# Mutating a nanobody against a Chloroflexota Hpt domain

The target is an Hpt domain-containing protein from a Chloroflexota bacterium.

Target sequence: MTDPIDAAVFAALVEMTGGEIDFVDELVDTYLEDGRNQLDAMRAAVAAEDDRSLGRAAHSLKSGSLNVGAMGLGELCRALEEAARSGSVPDASERVAAIDAGFDGARRELLAEREHRAPR

Starting nanobody, numbered sequentially rather than by an antibody scheme: QVQLVETGGGSVQAGDSLTLSCAASERIALNYELGWYRQVPGKEREPVAALNLLNDRENYADSVEGRFTISRDNAKNTMYLRMSSLKPEDTAVYYCAAIRLRRSRPSETYWGQGTQVTVSS

The predicted pose of the binder on its target:
């Protein structure tokens, strides 16, 4: 239903870089690479029943997601971080799967935006 | 051009706490790492704490881990270093820095002018 990337938030990110497209591409690549790492960390933390590590990975992906405009994904990460802090994460595997799906949607939208700037 | 200004330094006794602030003249881009460094006369500046702006991850030098905490307030364009359980060895000039990170190496760095912290035994 909602867009994976909030256009106004992403535009603010672009404006912050002074419109330097190479910077924007660098930030997006950094976010996507880090996001894959945090998803791997979440899966490992679920397998180890390690709520502390799960919360840390959720926090990091939340922060990156909000910065690039992935607001829905950011909210999923916030909820997971809060559950981990409280010491009880029911449905941890399902929550991480939803985050994985949200991240994939954000990735596709961010890469599609980059392709729209490609020369013809 | 980003300008960084440190405040909050001073003289304290061993065991005390002190909080340093670093105000930036404008919002710092997310591809920068914010950091605190310190320097004792006659030695090189050494890293103390770092904060990645994109993912909010923190890193600390071994000598301060567990005692110092880096944080930020995005609304004020300000970062902080909360120092607790201070030791005479922490005596130094403390600098804040913003370091632009590229995938292979840092390319740009902005420094504050420094603030003195003196810890008496």
């Amino acid at each position: 239903m909602t867009d994976p990337i909030d256009a106004a938030v992403f535009a603010a990110l672009v404006e912050m870089t002074g419109g330097e497209i190479d910077f924007v591409d660098e930030l997006v690549d950094t976010y996507l690479e880090d996001g894959r790492n945090q998803l791997d960390a979440m899966r490992a933390a679920v397998a180890a029943e390690d709520d502390r590590s799960l919360g840390r990975a959720a926090h990091s992906l939340k922060s990156g997601s909000l910065n690039v405009g992935a607001m829905g994904l950011g909210e999923l990460c916030r909820a997971l971080e809060e559950a981990a802090r409280s010491g009880s994460v029911p449905d941890a595997s399902e929550r991480v799967a939803a985050i994985d799906a949200g991240f994939d949607g954000a990735r596709r939208e961010l890469l599609a935006e980059r392709e729209h700037r490609a020369p013809r | 051009q980003v300008q960084l200004v440190e405040t909050g330094g001073g003289s304290v006794q061993a065991g005390d706490s002190l909080t340093l602030s670093c105000a930036a003249s404008e919002r710092i881009a997310l591809n920068y790492e914010l950091g605190w460094y310190r320097q004792v006369p006659g030695k090189e500046r050494e890293p103390v704490a770092a904060l990645n702006l994109l993912n909010d991850r923190e890193n600390y030098a071994d000598s301060v881990e567990g005692r110092f905490t880096i944080s930020r307030d995005n609304a004020k364009n300000t970062m902080y270093l909360r120092m607790s359980s201070l030791k005479p060895e922490d005596t130094a000039v403390y600098y804040c820095a913003a370091i632009r990170l590229r995938r292979s190496r840092p390319s740009e760095t902005y420094w504050g002018q420094g603030t003195q912290v003196t810890v008496s035994s």

All structures and binding outcomes described here are computed, not measured.

## 1. Aspartate 56 to proline

Asp56, in the nanobody's CDR2 loop, hydrogen-bonds to target His59. The proline variant ranks far lower than the starting design, which remains the reference. No reliable pose emerges, but proline cannot make that side-chain bond, and its ring may also distort the loop.

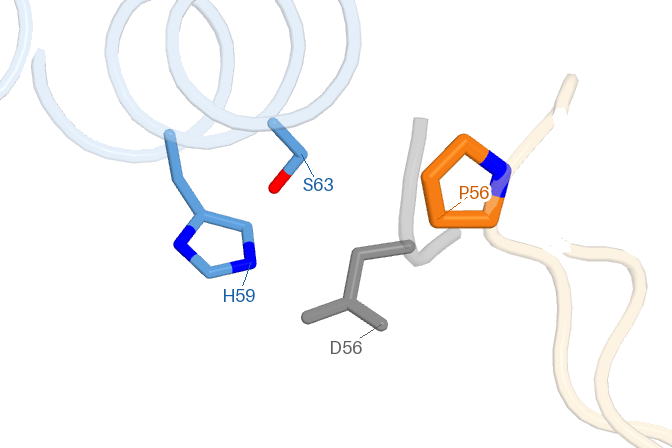
Aspartate 56 to proline, with the old side chain gray, the new one orange, and target His59 and Ser63 blue. Throughout, dashed lines are the polar contacts of just the one model drawn; only those that persist from model to model count as bonds in the text.

## 2. Arginine 103 to tryptophan

Arg103 in CDR3 forms a salt bridge with target Glu33. Tryptophan is predicted to weaken binding. Its contacts are uncertain, though a bulky, neutral ring plausibly suits this acidic surface less than a flexible, positive side chain.

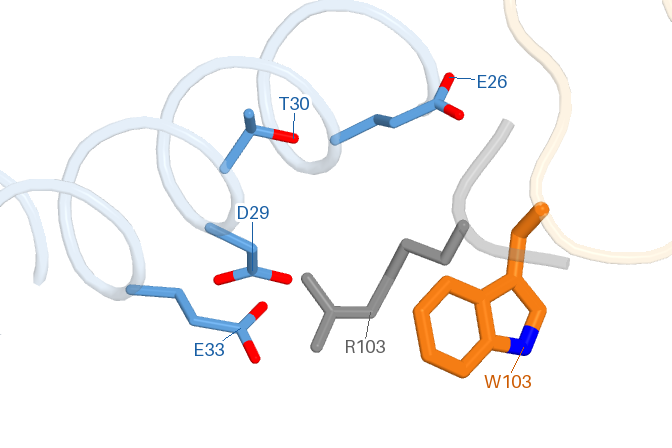
Arginine 103 to tryptophan, overlaid on the reference pose, with target Glu26, Asp29, Thr30 and Glu33.

## 3. Arginine 102 to tyrosine

Neighbouring Arg102 only grazes target Phe23 and Glu26. With tyrosine, predicted binding is essentially unchanged, and the reference stays. Tyr102 rests against Glu26, while the nanobody's Arg103 loses its bridge to target Glu33. Gain and loss may cancel, or that bridge may matter little.

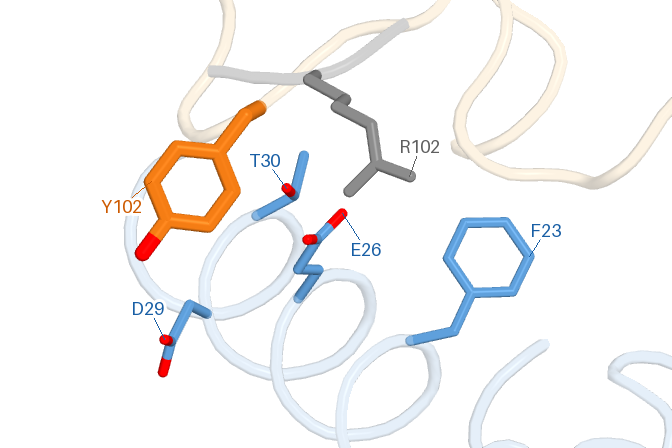
Arginine 102 to tyrosine, beside target Phe23, Glu26, Asp29 and Thr30.

## 4. Aspartate 56 to threonine

This mutation replaces the acidic partner of target His59 with a neutral, branched alcohol. The variant is predicted to bind worse. It cannot be placed confidently, but the result hints that polarity alone does not replace a carboxylate.

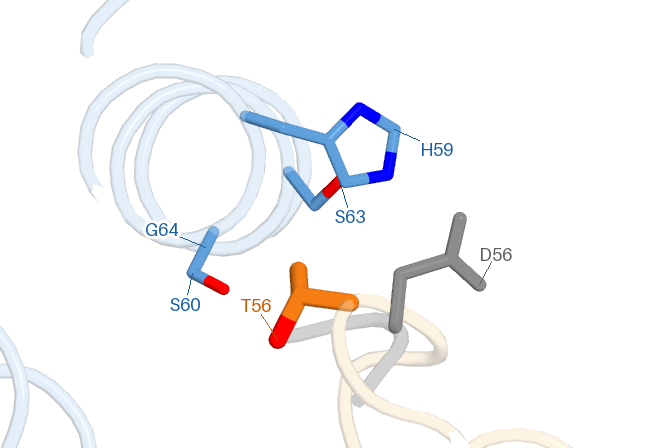
Aspartate 56 to threonine, overlaid on the reference pose, with target His59, Ser60, Ser63 and Gly64.

## 5. Aspartate 56 to glycine

Glycine removes the side chain that bonds to target His59 altogether. Predicted binding is reduced. Without a dependable pose, the missing bond and a floppier CDR2 are only possible explanations.

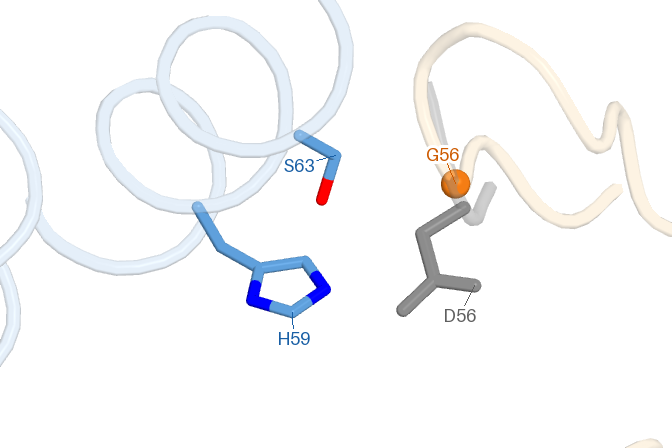
Aspartate 56 to glycine, near target His59 and Ser63.

## 6. Arginine 103 to isoleucine

A branched hydrocarbon replaces the arginine paired with target Glu33. This design ranks lower, and its placement is unresolved. Like tryptophan, isoleucine removes a positive charge, suggesting that attraction to the acidic surroundings is useful.

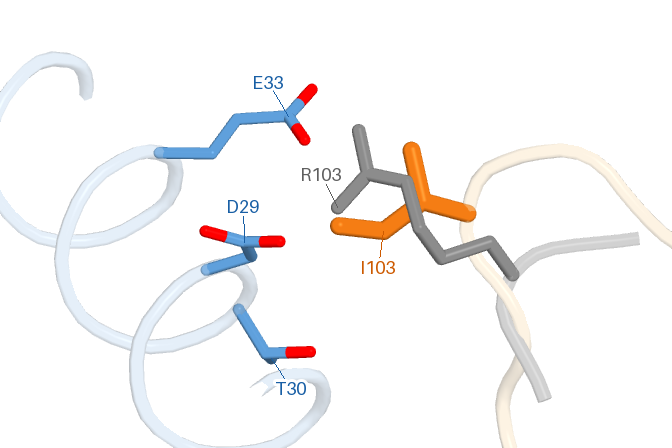
Arginine 103 to isoleucine, with target Asp29, Thr30 and Glu33.

## 7. Leucine 54 to threonine

Leu54 in CDR2 nestles against target Thr30, Tyr31 and Gly64, and its backbone hydrogen-bonds to Gly64 and Asn67. Threonine is predicted to weaken binding. The pose is uncertain, but a shorter, more polar side chain probably fills this spot poorly.

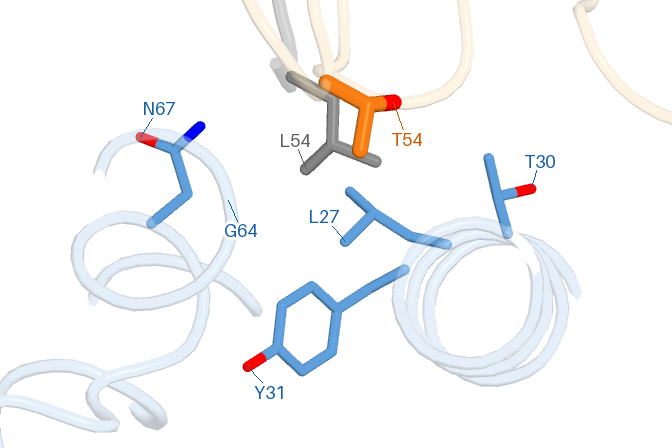
Leucine 54 to threonine, among target Leu27, Thr30, Tyr31, Gly64 and Asn67.

## 8. Leucine 53 to valine

Leu53, also in CDR2, makes only glancing contact with target Asn67. The valine variant ranks about level, so the starting design is still the reference. Val53 is equally peripheral, which probably explains why trimming it matters so little.

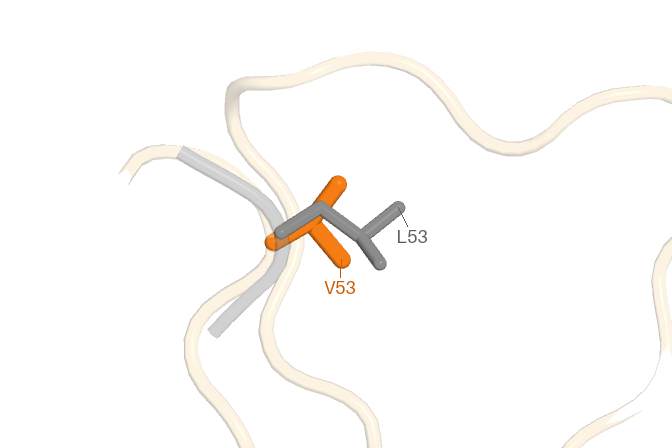
Leucine 53 to valine, with no target residue close enough to draw.

## 9. Asparagine 31 to tryptophan

Asn31 in CDR1 lies against target Leu27. The tryptophan variant is predicted to bind better and becomes the reference. Trp31 keeps that contact and also reaches target Met16, Thr17 and Phe23. Its broad indole ring likely covers a mostly hydrophobic patch that small, polar asparagine cannot span.

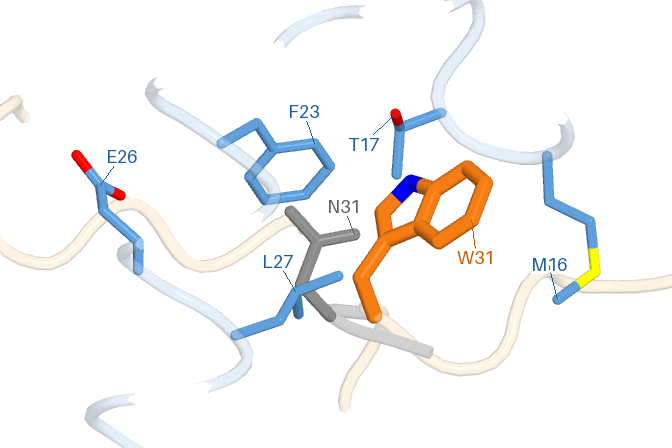
Asparagine 31 to tryptophan, with target Met16, Thr17, Phe23, Glu26 and Leu27.

## 10. Asparagine 52 to arginine

Asn52 in CDR2 has no consistent contact with the target. With arginine, predicted binding is greatly improved, and Arg52 joins Trp31 in the reference.

Arg52 lies along target Thr30 and forms a salt bridge with Asp34, so both its length and its charge probably help. Other nanobody contacts shift too. Arg57 leaves target Ser60 to pair with Asp34, and Asp56 gains contact with target Ser63. Arg102 moves its salt bridge from target Glu26 to Glu20, while nanobody Arg100 loses its own bridge to Glu20. This rearrangement may share in the gain.

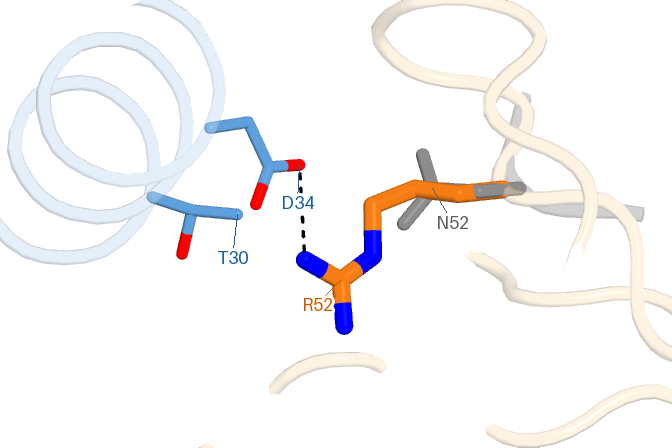
Asparagine 52 to arginine, beside target Thr30 and Asp34.

## 11. Asparagine 55 to leucine

Asn55 in CDR2 hydrogen-bonds to target Asp34. The leucine variant ranks lower than the new reference. Leu55 touches Asp34 without that bond, although its backbone bonds to target Ser60. Meanwhile, nanobody Arg52 loses target Thr30 and Asp34, and nanobody Leu54 loses target Tyr31. A greasy group beside the carboxylate seems to disrupt the polar network, at a cost that new contacts elsewhere do not repay.

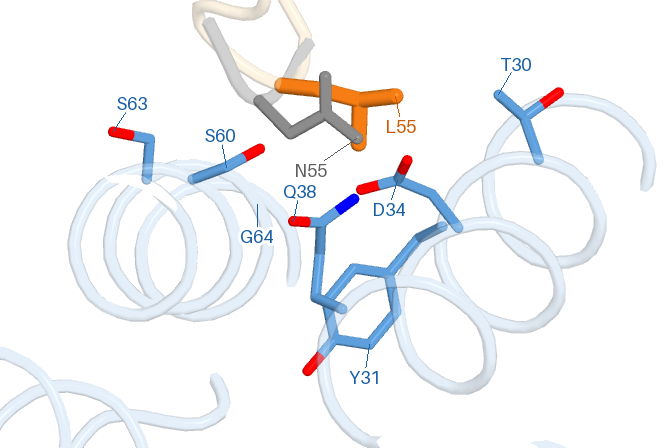
Asparagine 55 to leucine, with target residues including Thr30, Tyr31, Asp34 and Ser60.

## 12. Leucine 54 to alanine

In the current reference, Leu54 contacts target Thr30 and Tyr31, with a backbone hydrogen bond to Asn67. Alanine is predicted to weaken binding sharply. The backbone bond survives, but the packing vanishes, and nanobody Leu30, Arg52 and Asp56 also lose packing contacts. Together with the threonine result, this suggests that leucine's hydrophobic bulk helps seat the interface.

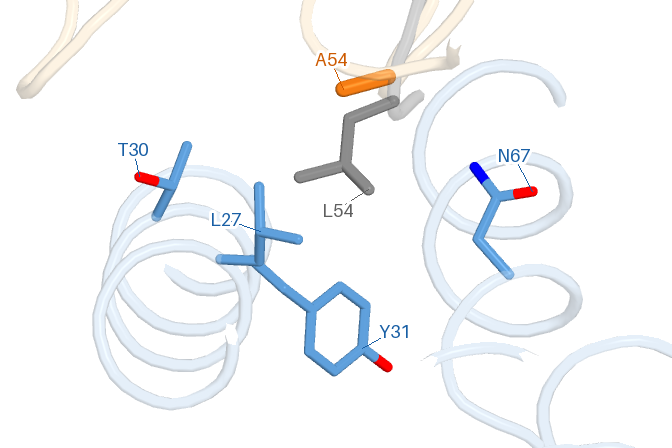
Leucine 54 to alanine, among target Leu27, Thr30, Tyr31 and Asn67.

## 13. Aspartate 56 to glycine

This mutation returns in a reference where Asp56 both bonds to target His59 and presses against His59 and Ser63. The variant ranks far lower. Again there is no trustworthy pose to explain why, but Trp31 and Arg52 evidently do not make the nanobody's aspartate dispensable.

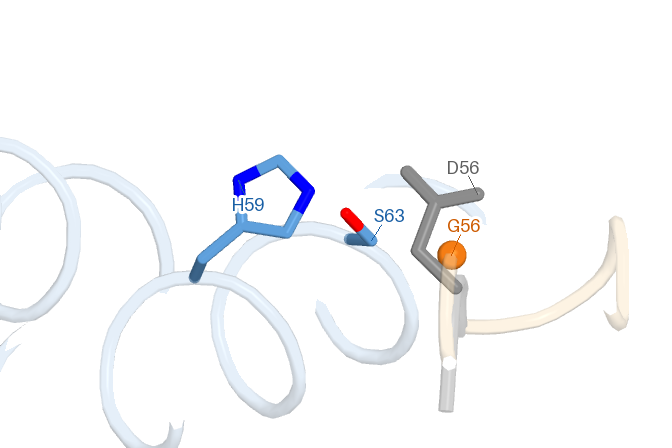
Aspartate 56 to glycine, beside target His59 and Ser63.

## 14. Tryptophan 31 to serine

Trp31 spans target Met16, Thr17, Phe23 and Leu27. With serine, predicted binding is greatly reduced. Ser31 reaches only Leu27, and nanobody Leu30 loses contact with target Leu13. A new salt bridge from nanobody Arg105 to target Asp22 does not compensate. Like asparagine, serine appears too small and polar for this patch.

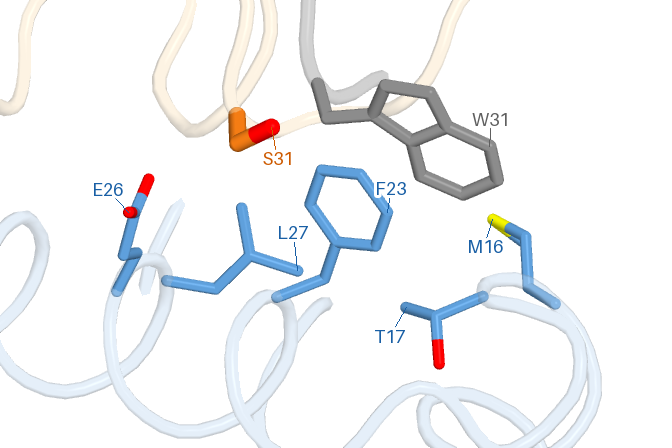
Tryptophan 31 to serine, with target Met16, Thr17, Phe23, Glu26 and Leu27.

## 15. Aspartate 56 to threonine

Threonine again replaces Asp56, which now contacts target His59 and Ser63. The design is predicted to bind worse. Thr56 keeps the hydrogen bond to His59 and the Ser63 contact, but no longer packs against the histidine. Farther off, nanobody Leu30 loses target Asn67, and nanobody Arg102 loses target Glu20 and Phe23. A hydrogen bond alone seems insufficient, so aspartate's charge or shape may matter too.

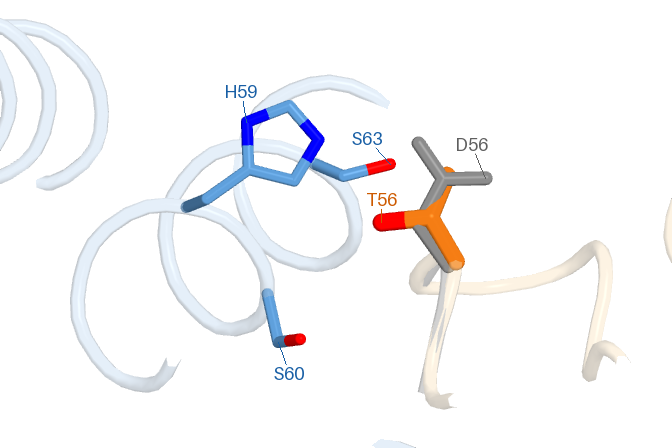
Aspartate 56 to threonine, near target His59, Ser60 and Ser63.

## 16. Arginine 100 to lysine

Arg100 in CDR3 leans on target Phe23. The lysine variant ranks higher and becomes the reference. Lys100 keeps both that contact and the positive charge. Nanobody Arg102 gains packing and a salt bridge with target Glu26, while nanobody Ser104 loses its hydrogen bond to Glu26 and Asp56 slips off target Ser63. The slimmer lysine may let CDR3 settle differently, but these mixed changes do not clearly explain the gain.

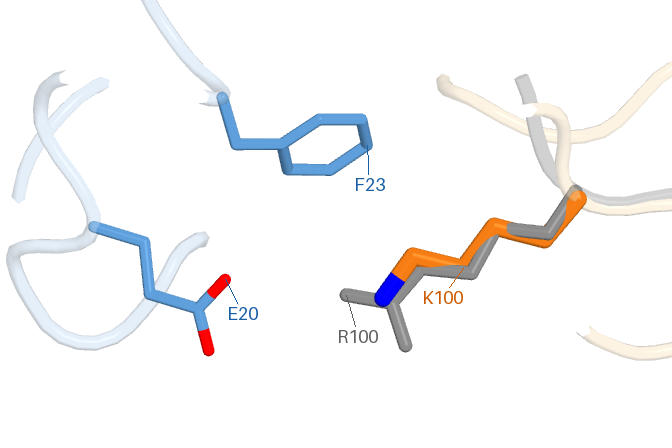
Arginine 100 to lysine, with target Glu20 and Phe23.

## What this target wants from a binder

The best design combines asparagine 31 to tryptophan, asparagine 52 to arginine and arginine 100 to lysine. It ranks far higher than the start, and its interface is modelled with confidence.

Final sequence: QVQLVETGGGSVQAGDSLTLSCAASERIALWYELGWYRQVPGKEREPVAALRLLNDRENYADSVEGRFTISRDNAKNTMYLRMSSLKPEDTAVYYCAAIKLRRSRPSETYWGQGTQVTVSS

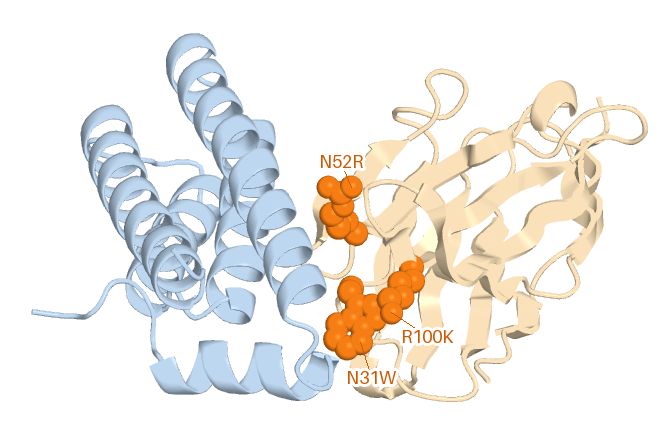
The final complex, with the target pale blue, the nanobody pale orange, and the mutated side chains Trp31, Arg52 and Lys100 as orange spheres.

The predictions favor hydrophobic anchors in CDR1 and CDR2: a large aromatic at position 31 over target Met16, Thr17, Phe23 and Leu27, and leucine at 54 against target Thr30 and Tyr31.

Around these, they favor specific polar partners. The nanobody's Arg52, Asn55 and Arg57 converge on target Asp34, while its Asp56 meets target His59. In CDR3, positive side chains appear to suit the acidic surface, with lysine preferred at 100 and arginine at 103, although Arg103 ends up making only a backbone hydrogen bond to target Glu26. Positions 53 and 102 each tolerate the one substitution tried in the starting design.

The predictions argue against shrinking either anchor, putting a hydrophobic residue at 55 or 103, and replacing the nanobody's Asp56, even with a side chain that keeps its hydrogen bond.